Designing a minibinder for an SCP2 domain-containing protein

The target is an SCP2 domain-containing protein from unclassified Chloroflexota.

Target sequence: MAEELTIEELMKRMPKAFLPEKAQGVEAVIQFHFTGGEAGDWYAAIAGGACSVDRGRRDNPTLAVTVDEQDWISIIGGKLNAMSAFAEQRLKLKGDLGLAMKMMGYFKL

Starting binder sequence: MAEDFEKGFKMLLAVIDKKEYKRKFRKLYKKHMKKLKKLEKTDPKAADKFFDEAAAALMEFVQEYGKEKRKNQ

The predicted pose of the binder on its target:
């Protein structure tokens, strides 16, 4: 039973998947640049044990992620391995790569 | 802290398919893990900072591996 997901749906679900106990004391802004469609720019802000997301750009993000919309949907849906996509330059990361490694534990699968 | 580093290492290692690069990556990991464990016991603030540097080193290795793999296509 395939369910079609949009970037908007995935980003709006991110705060609900957030595990505050894993990110204590973390203050970060993750900027997403989605390509290949209409989603555009989104950011996630982690501060005070909370995660929020919204459309747009933030100045000086801690980490910037550039990825095709369909690749991101496939990663979240478990069809594309995130580390493989990173190695293949499909998931492009710029900034605090240490944060990138730690972030994997901040969210429920 | 050491658990997160090991988890990240294992996930990244799985995407390296060439024996020589796996060997180099394991060596890089062991060097950083040894220092991380020592710092966790002696200087937790330094361990936090070193974790960021060590994680970046592993991620950069995999990124360069991916670039090299494409060049040799």
């Amino acid at each position: 039973m395939a369910e079609e997901l949009t970037i908007e749906e995935l980003m709006k679900r991110m705060p609900k998947a957030f595990l505050p106990e894993k990110a204590q004391g973390v203050e970060a802004v993750i900027q997403f640049h989605f390509t290949g469609g209409e989603a555009g720019d989104w950011y996630a802000a982690i501060a005070g044990g909370a995660c929020s997301v919204d459309r747009g750009r933030r100045d000086n993000p801690t980490l910037a992620v550039t990825v095709d919309e369909q690749d991101w949907i496939s990663i979240i849906g478990g069809k594309l391995n995130a580390m493989s996509a990173f190695a293949e330059q499909r998931l492009k990361l710029k900034g605090d790569l240490g944060l990138a490694m730690k972030m994997m534990g901040y969210f429920k699968l | 802290m050491a658990e997160d580093f090991e988890k990240g290492f294992k996930m990244l290692l799985a995407v390296i398919d060439k024996k020589e690069y796996k060997r180099k990556f394991r060596k890089l990991y062991k060097k950083h893990m040894k220092k991380l464990k020592k710092l966790e016991k002696t200087d937790p603030k330094a361990a936090d900072k070193f974790f960021d540097e060590a994680a970046a080193a592993l991620m950069e290795f995999v990124q360069e591996y991916g670039k090299e793999k494409r060049k040799n296509q």

All structures and changes in binding described here are computed predictions, and none has been measured.

1. The binder's D4, in helix 1, has no steady contact with the target. After D4E, is the binder predicted to attach better than before? Result: No, about as before. The longer glutamate keeps the negative charge and finds no lasting partner on the target either. The starting design remains the running best.

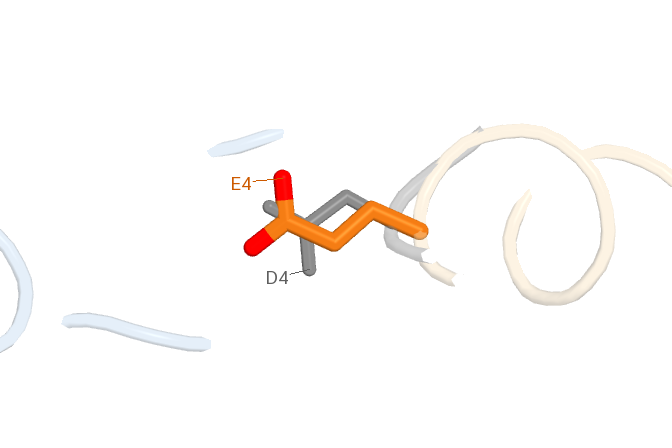
Close-up of D4E, with the old side chain gray and the new one orange; target residues, blue in these close-ups, are too distant to be drawn here. Throughout, dashed lines are the polar contacts of just the one model drawn; some don't hold up in repeat predictions, and the text doesn't count them.

2. In binder helix 3, D52 forms a salt bridge with target K102 but lies near the like-charged target D96, while E60 grazes target L97. Does the D52L and E60Y variant weaken or strengthen the predicted association? Result: It strengthens it. L52 rests against target L99 and K102, and Y60 still only grazes L97. Relieving repulsion from D96 may outweigh losing the salt bridge, but neither replacement can be credited alone. Both enter the running best.

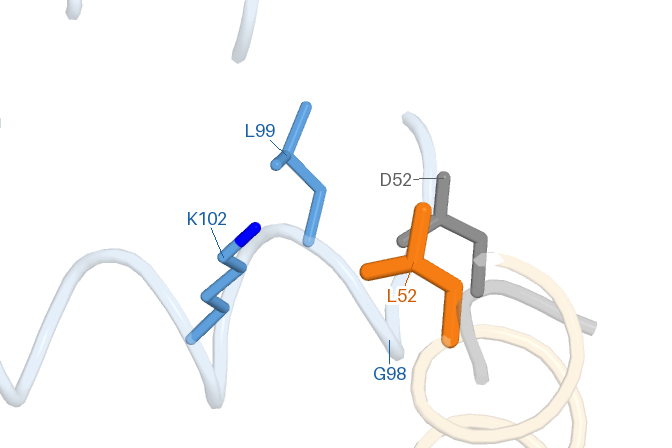
Close-up of D52L with target G98, L99 and K102.

3. The binder's G66, in helix 3, only brushes target A87. Is G66V favourable or unfavourable for predicted binding? Result: Favourable. Valine nestles against target A87 and E88, and binder M11 gains a backbone hydrogen bond to target N81. A small nonpolar side chain probably fills space that glycine left empty. V66 is carried forward.

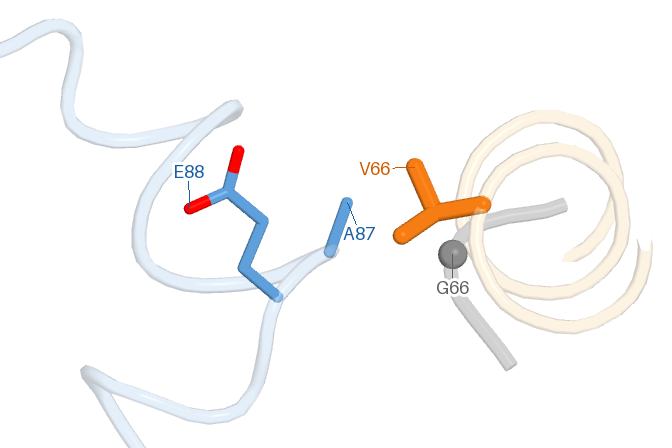
Close-up of G66V with target A87 and E88.

4. The binder's F51, in helix 3, lies against target K102. Would you expect the modelled binder to attach better after F51L? Result: No, it attaches far less well. Leucine hardly reaches K102, and binder M11 loses its hydrogen bond to target N81. The broad aromatic ring seems to cover the lysine's hydrocarbon stem in a way leucine cannot. F51 stays.

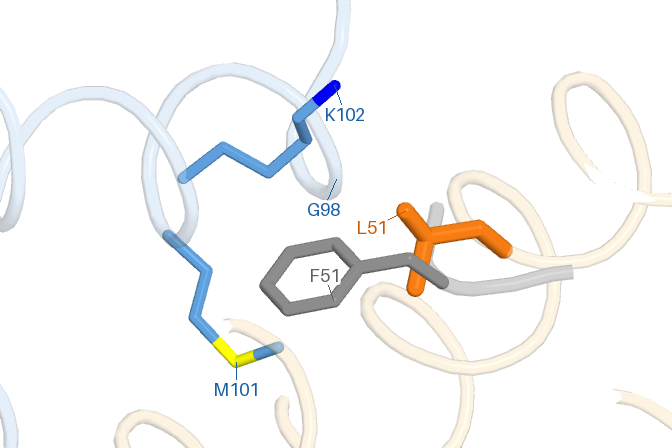
Close-up of F51L with target G98, M101 and K102.

5. The binder's L12, in helix 1, sits against target M83. Does the L12F variant weaken or strengthen the computed association? Result: It weakens it greatly. Phenylalanine keeps M83 and reaches target M101 as well, so the contacts alone do not explain the loss. The rigid ring may fit poorly between these methionines. L12 stays.

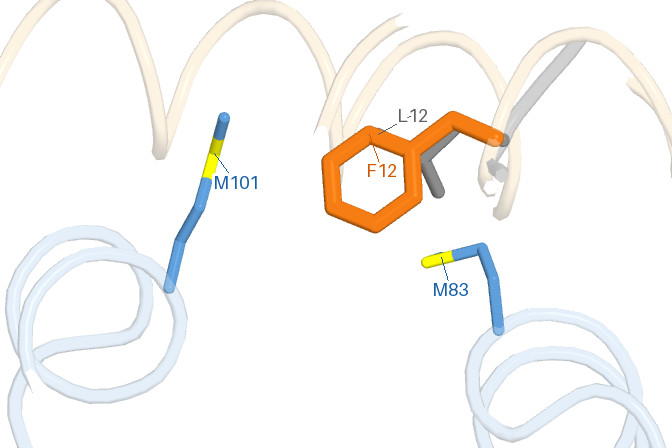
Close-up of L12F with target M83 and M101.

6. Again the starting point is binder L12, touching target M83. Is L12E predicted to be favourable or unfavourable for binding? Result: Unfavourable. Glutamate still touches M83, but it puts a charge beside a nonpolar side chain, which probably costs it favourable contact with water. The running best keeps leucine.

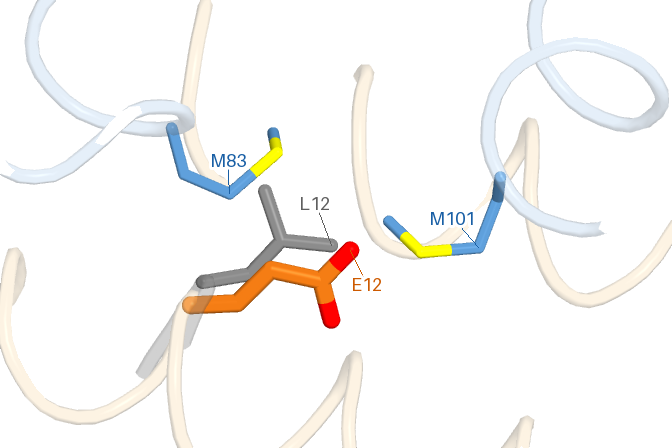
Close-up of L12E with target M83 and M101.

7. The binder's M59, in helix 3, lies among target M83, F86, L97 and M101. After M59I, is the binder predicted to attach better? Result: No, far less well. The variant yields no reliable bound arrangement, so its contacts cannot be described. Isoleucine is shorter and branches close to the backbone, and may be unable to reach into this hydrophobic patch. M59 stays.

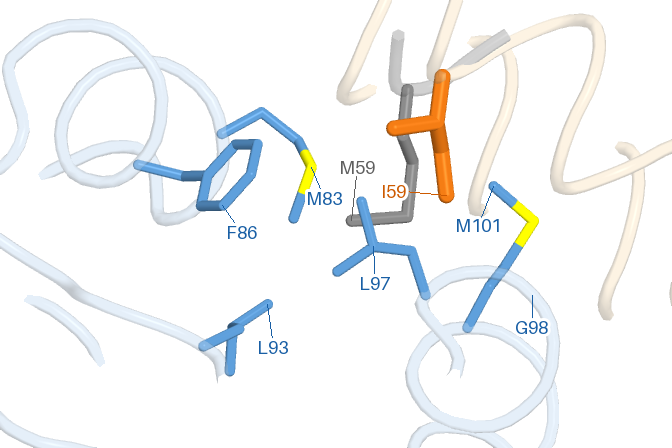
Close-up of M59I with target M83, F86, L93, L97, G98 and M101.

8. Binder F51 touches target K102, and binder A55, a helical turn along, touches target G98 and M101. Does the F51W and A55Q variant weaken or strengthen the modelled association? Result: It weakens it. W51 keeps K102, while Q55 keeps M101 but loses G98. Binder M11 also loses its contacts with target N81 and M104. The larger side chains may shift the helices, though the blame cannot be divided. Neither is kept.

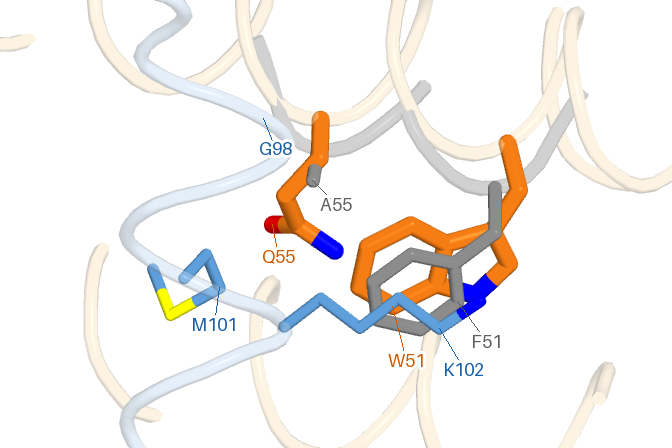
Close-up of F51W and A55Q with target G98, M101 and K102.

9. The binder's L52 leans on target L99 and K102. Is L52S favourable or unfavourable for computed binding? Result: Favourable. Serine gives up those contacts and hydrogen bonds to target D96. Binder F51 now also reaches target G98, and binder D4 and F5 meet target K102 and M101, respectively. A small, neutral hydroxyl plausibly suits D96, which the original aspartate would repel and leucine could not hydrogen bond with. S52 joins the running best.

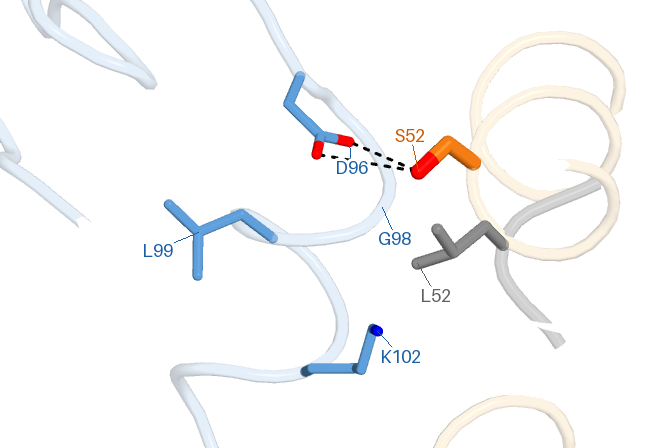
Close-up of L52S with target D96, G98, L99 and K102.

10. In binder helix 3, A55 touches target M101 and R70 lies along target E88. With A55H and R70Y, is the binder expected to attach better? Result: No, far less well. H55 touches G98 and M101 of the target, Y70 scarcely meets E88, and binder F5 and F51 both lose M101. Crowding at position 55 would fit the A55Q variant too, but removing a positive charge near E88 could also matter. Both are dropped.

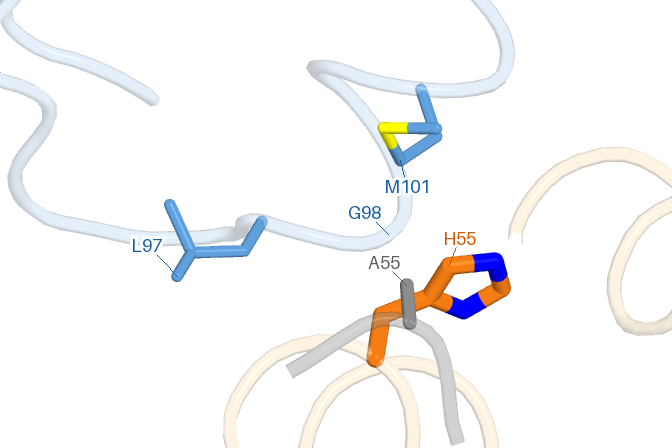
Close-up of A55H with target L97, G98 and M101.

11. In the running best, binder Y60 now rests on target F86 and L97. Does the Y60F variant weaken or strengthen the predicted association? Result: It does neither. Phenylalanine keeps the same partners, suggesting that the ring makes these contacts and the hydroxyl adds little. Y60 stays.

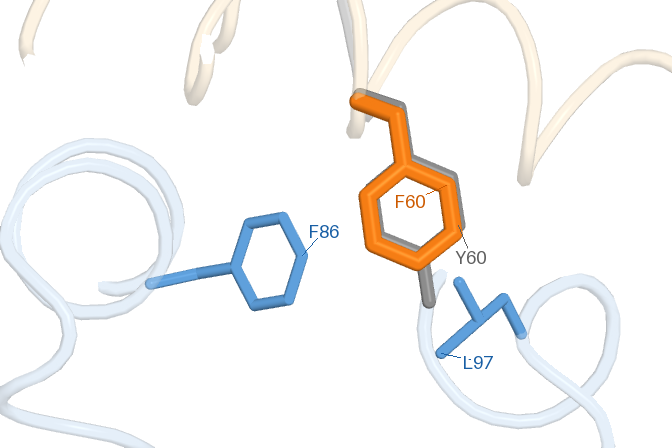
Close-up of Y60F with target F86 and L97.

12. The binder's V62, in helix 3, has only a glancing contact with target A87. Is V62A favourable or unfavourable for modelled binding? Result: Neither; it looks neutral. Alanine also just skims A87, and binder V15 gains contact with that residue. Valine's extra methyl groups apparently contribute little. The running best keeps V62.

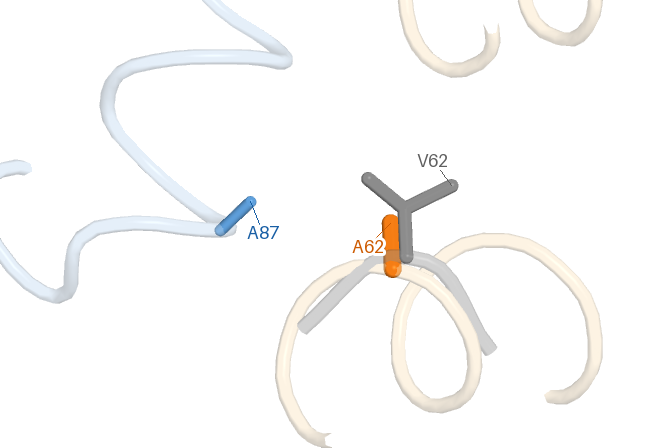
Close-up of V62A with target A87.

13. Binder F51 now covers target G98, M101 and K102. Binder Q63, in helix 3, hydrogen bonds to the backbone of target F86 and touches F86, A87 and Q89. After F51L and Q63Y, is the binder predicted to attach better? Result: No, far less well. L51 retains only K102, and Y63 loses F86, hydrogen bond included. F51L was already very costly alone, so the effect of Q63Y remains uncertain. Neither is kept.

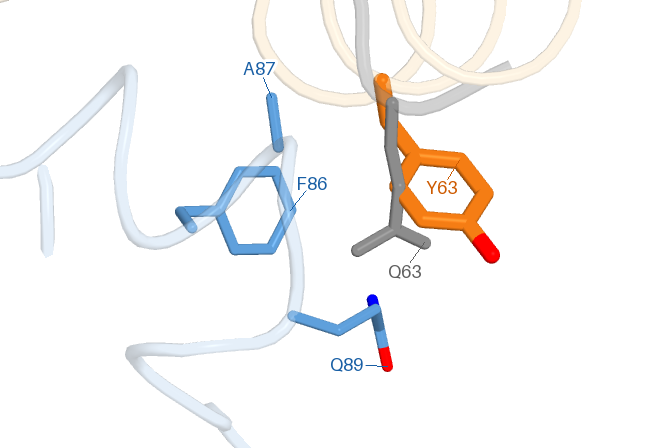
Close-up of Q63Y with target F86, A87 and Q89.

14. Binder V66 contacts target A87 and E88, and binder R70 also contacts E88. Does the V66I and R70K variant weaken or strengthen the computed association? Result: It does neither. I66 keeps valine's partners, while K70 makes only faint contact with E88. The pair preserves a branched nonpolar group and a positive charge, which may be why it is tolerated. The running best is unchanged.

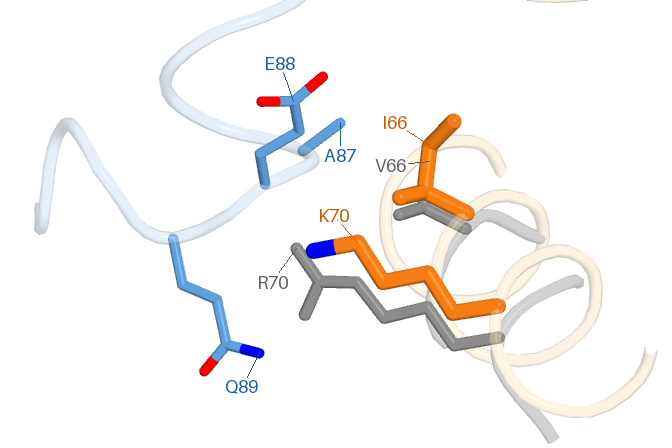
Close-up of V66I and R70K with target A87, E88 and Q89.

15. Binder L12 touches target M83, and binder Y60 touches target F86 and L97. Are L12E and Y60F together favourable or unfavourable for predicted binding? Result: Strongly unfavourable. Both new residues keep their predecessors' partners. Since Y60F alone was neutral and L12E alone was harmful, the charge beside M83 is the likelier cause, although the contacts do not explain the size of the drop. Both are discarded.

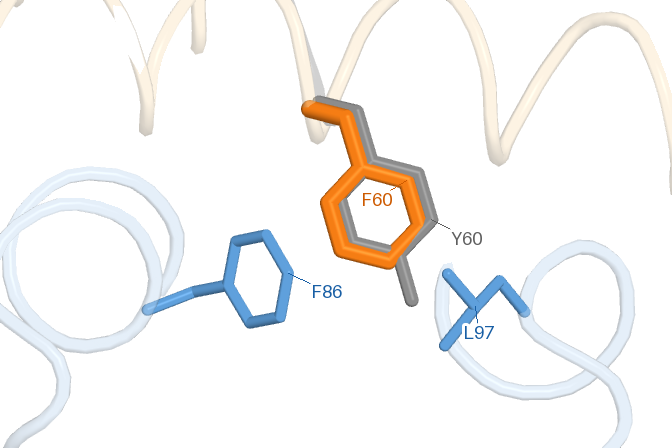
Close-up of Y60F with target F86 and L97.

16. Binder M59 meets target M83, F86, L97 and M101, while binder V62 skims target A87. With M59W and V62A, does the modelled binder attach better? Result: No, it attaches less well. W59 adds target L93 and A100 and a hydrogen bond to the L97 backbone, and A62 still skims A87. However, binder F5 and F51 lose M101, and binder M11 loses its hydrogen bond to target N81. With V62A neutral alone, tryptophan's bulk probably displaces neighbouring contacts. Neither is kept.

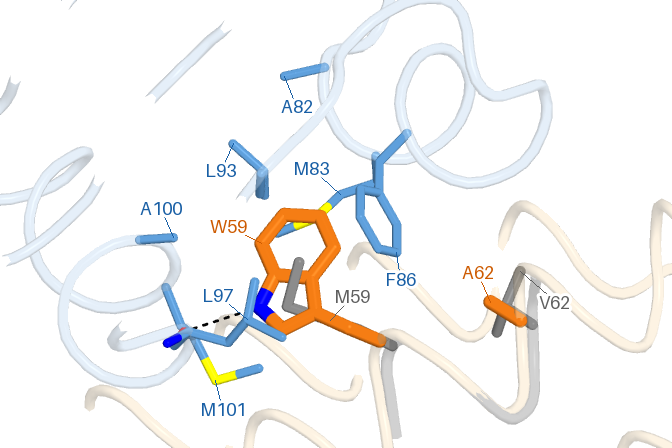
Close-up of M59W and V62A with target A82, M83, F86, L93, L97, A100 and M101.

17. Binder M59 remains surrounded by target M83, F86, L97 and M101. Does the M59Y variant weaken or strengthen the predicted association? Result: It does neither. Tyrosine keeps these partners, adds target A100 and hydrogen bonds to the M101 backbone. Binder M11 loses its bond to target N81, so gains and losses may cancel. Tyrosine seems to have the reach that isoleucine lacks, with less bulk than tryptophan. M59 stays.

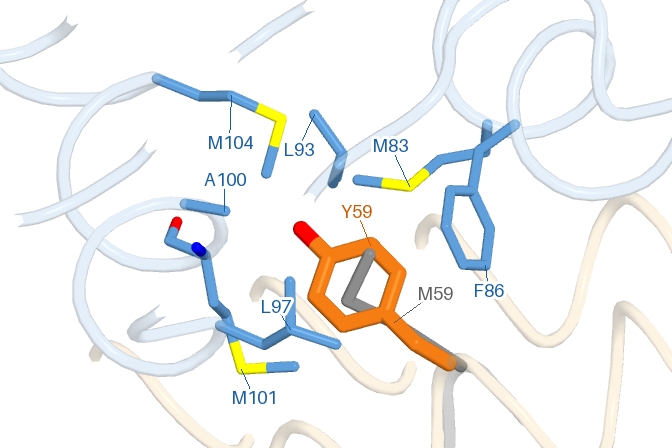
Close-up of M59Y with target M83, F86, L93, L97, A100, M101 and M104.

18. Binder V62 lies just within reach of target A87. Is V62M favourable or unfavourable for computed binding? Result: Strongly unfavourable. Methionine gets no more purchase on A87, while binder F5, M11 and M59 lose contacts with target M101, N81 and M83, respectively. Because alanine was tolerated, the longer side chain may be disturbing the packing around it. V62 stays.

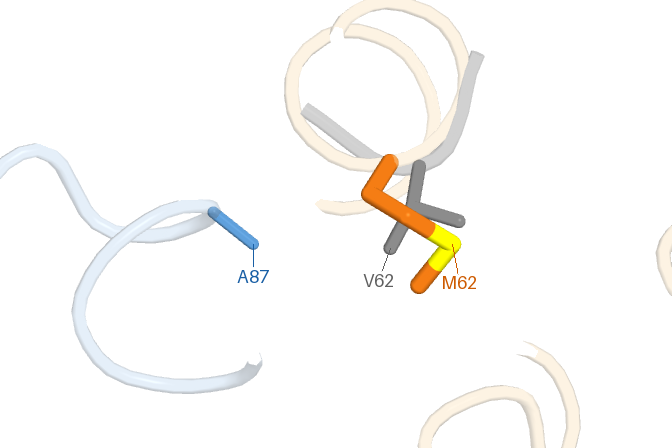
Close-up of V62M with target A87.

The best design overall is the one from variant 9, carrying D52S, E60Y and G66V relative to the start. It is predicted to bind far better than the starting design, and its interface is modelled with confidence.

Final binder sequence: MAEDFEKGFKMLLAVIDKKEYKRKFRKLYKKHMKKLKKLEKTDPKAADKFFSEAAAALMYFVQEYVKEKRKNQ

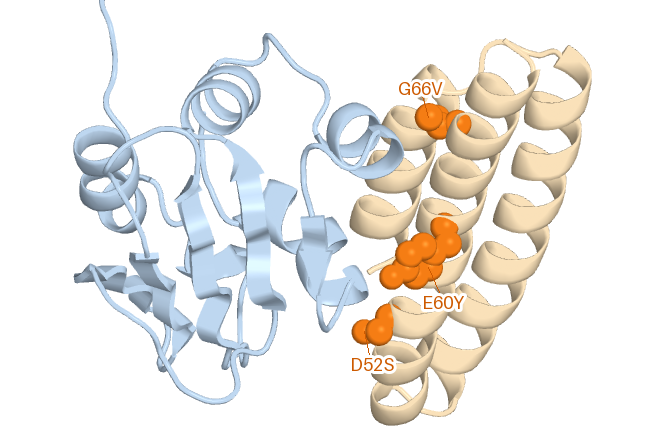
The whole final complex, with the target pale blue, the binder pale orange and the side chains that differ from the start shown as orange spheres.

The predictions favor a binder that covers the target's hydrophobic patch of M83, F86, L97 and M101 with well-sized side chains. On the binder, that means methionine or tyrosine at 59, leucine at 12 and phenylalanine at 51, whose ring spans target G98, M101 and K102. Either tyrosine or phenylalanine serves at 60.

Around that core, the predictions favor serine at binder position 52 to pair with target D96, a branched nonpolar residue at 66 against target A87 and E88, and a small residue at 62. Binder A55, Q63 and a positive charge at 70 look worth keeping, though they were changed only in combinations.

The replacements to avoid, by these predictions, are glutamate or phenylalanine at 12, leucine at 51, isoleucine and probably tryptophan at 59, and methionine at 62. Extra bulk can add local contacts without improving modelled binding, so each side chain should be judged along with what happens to its neighbours.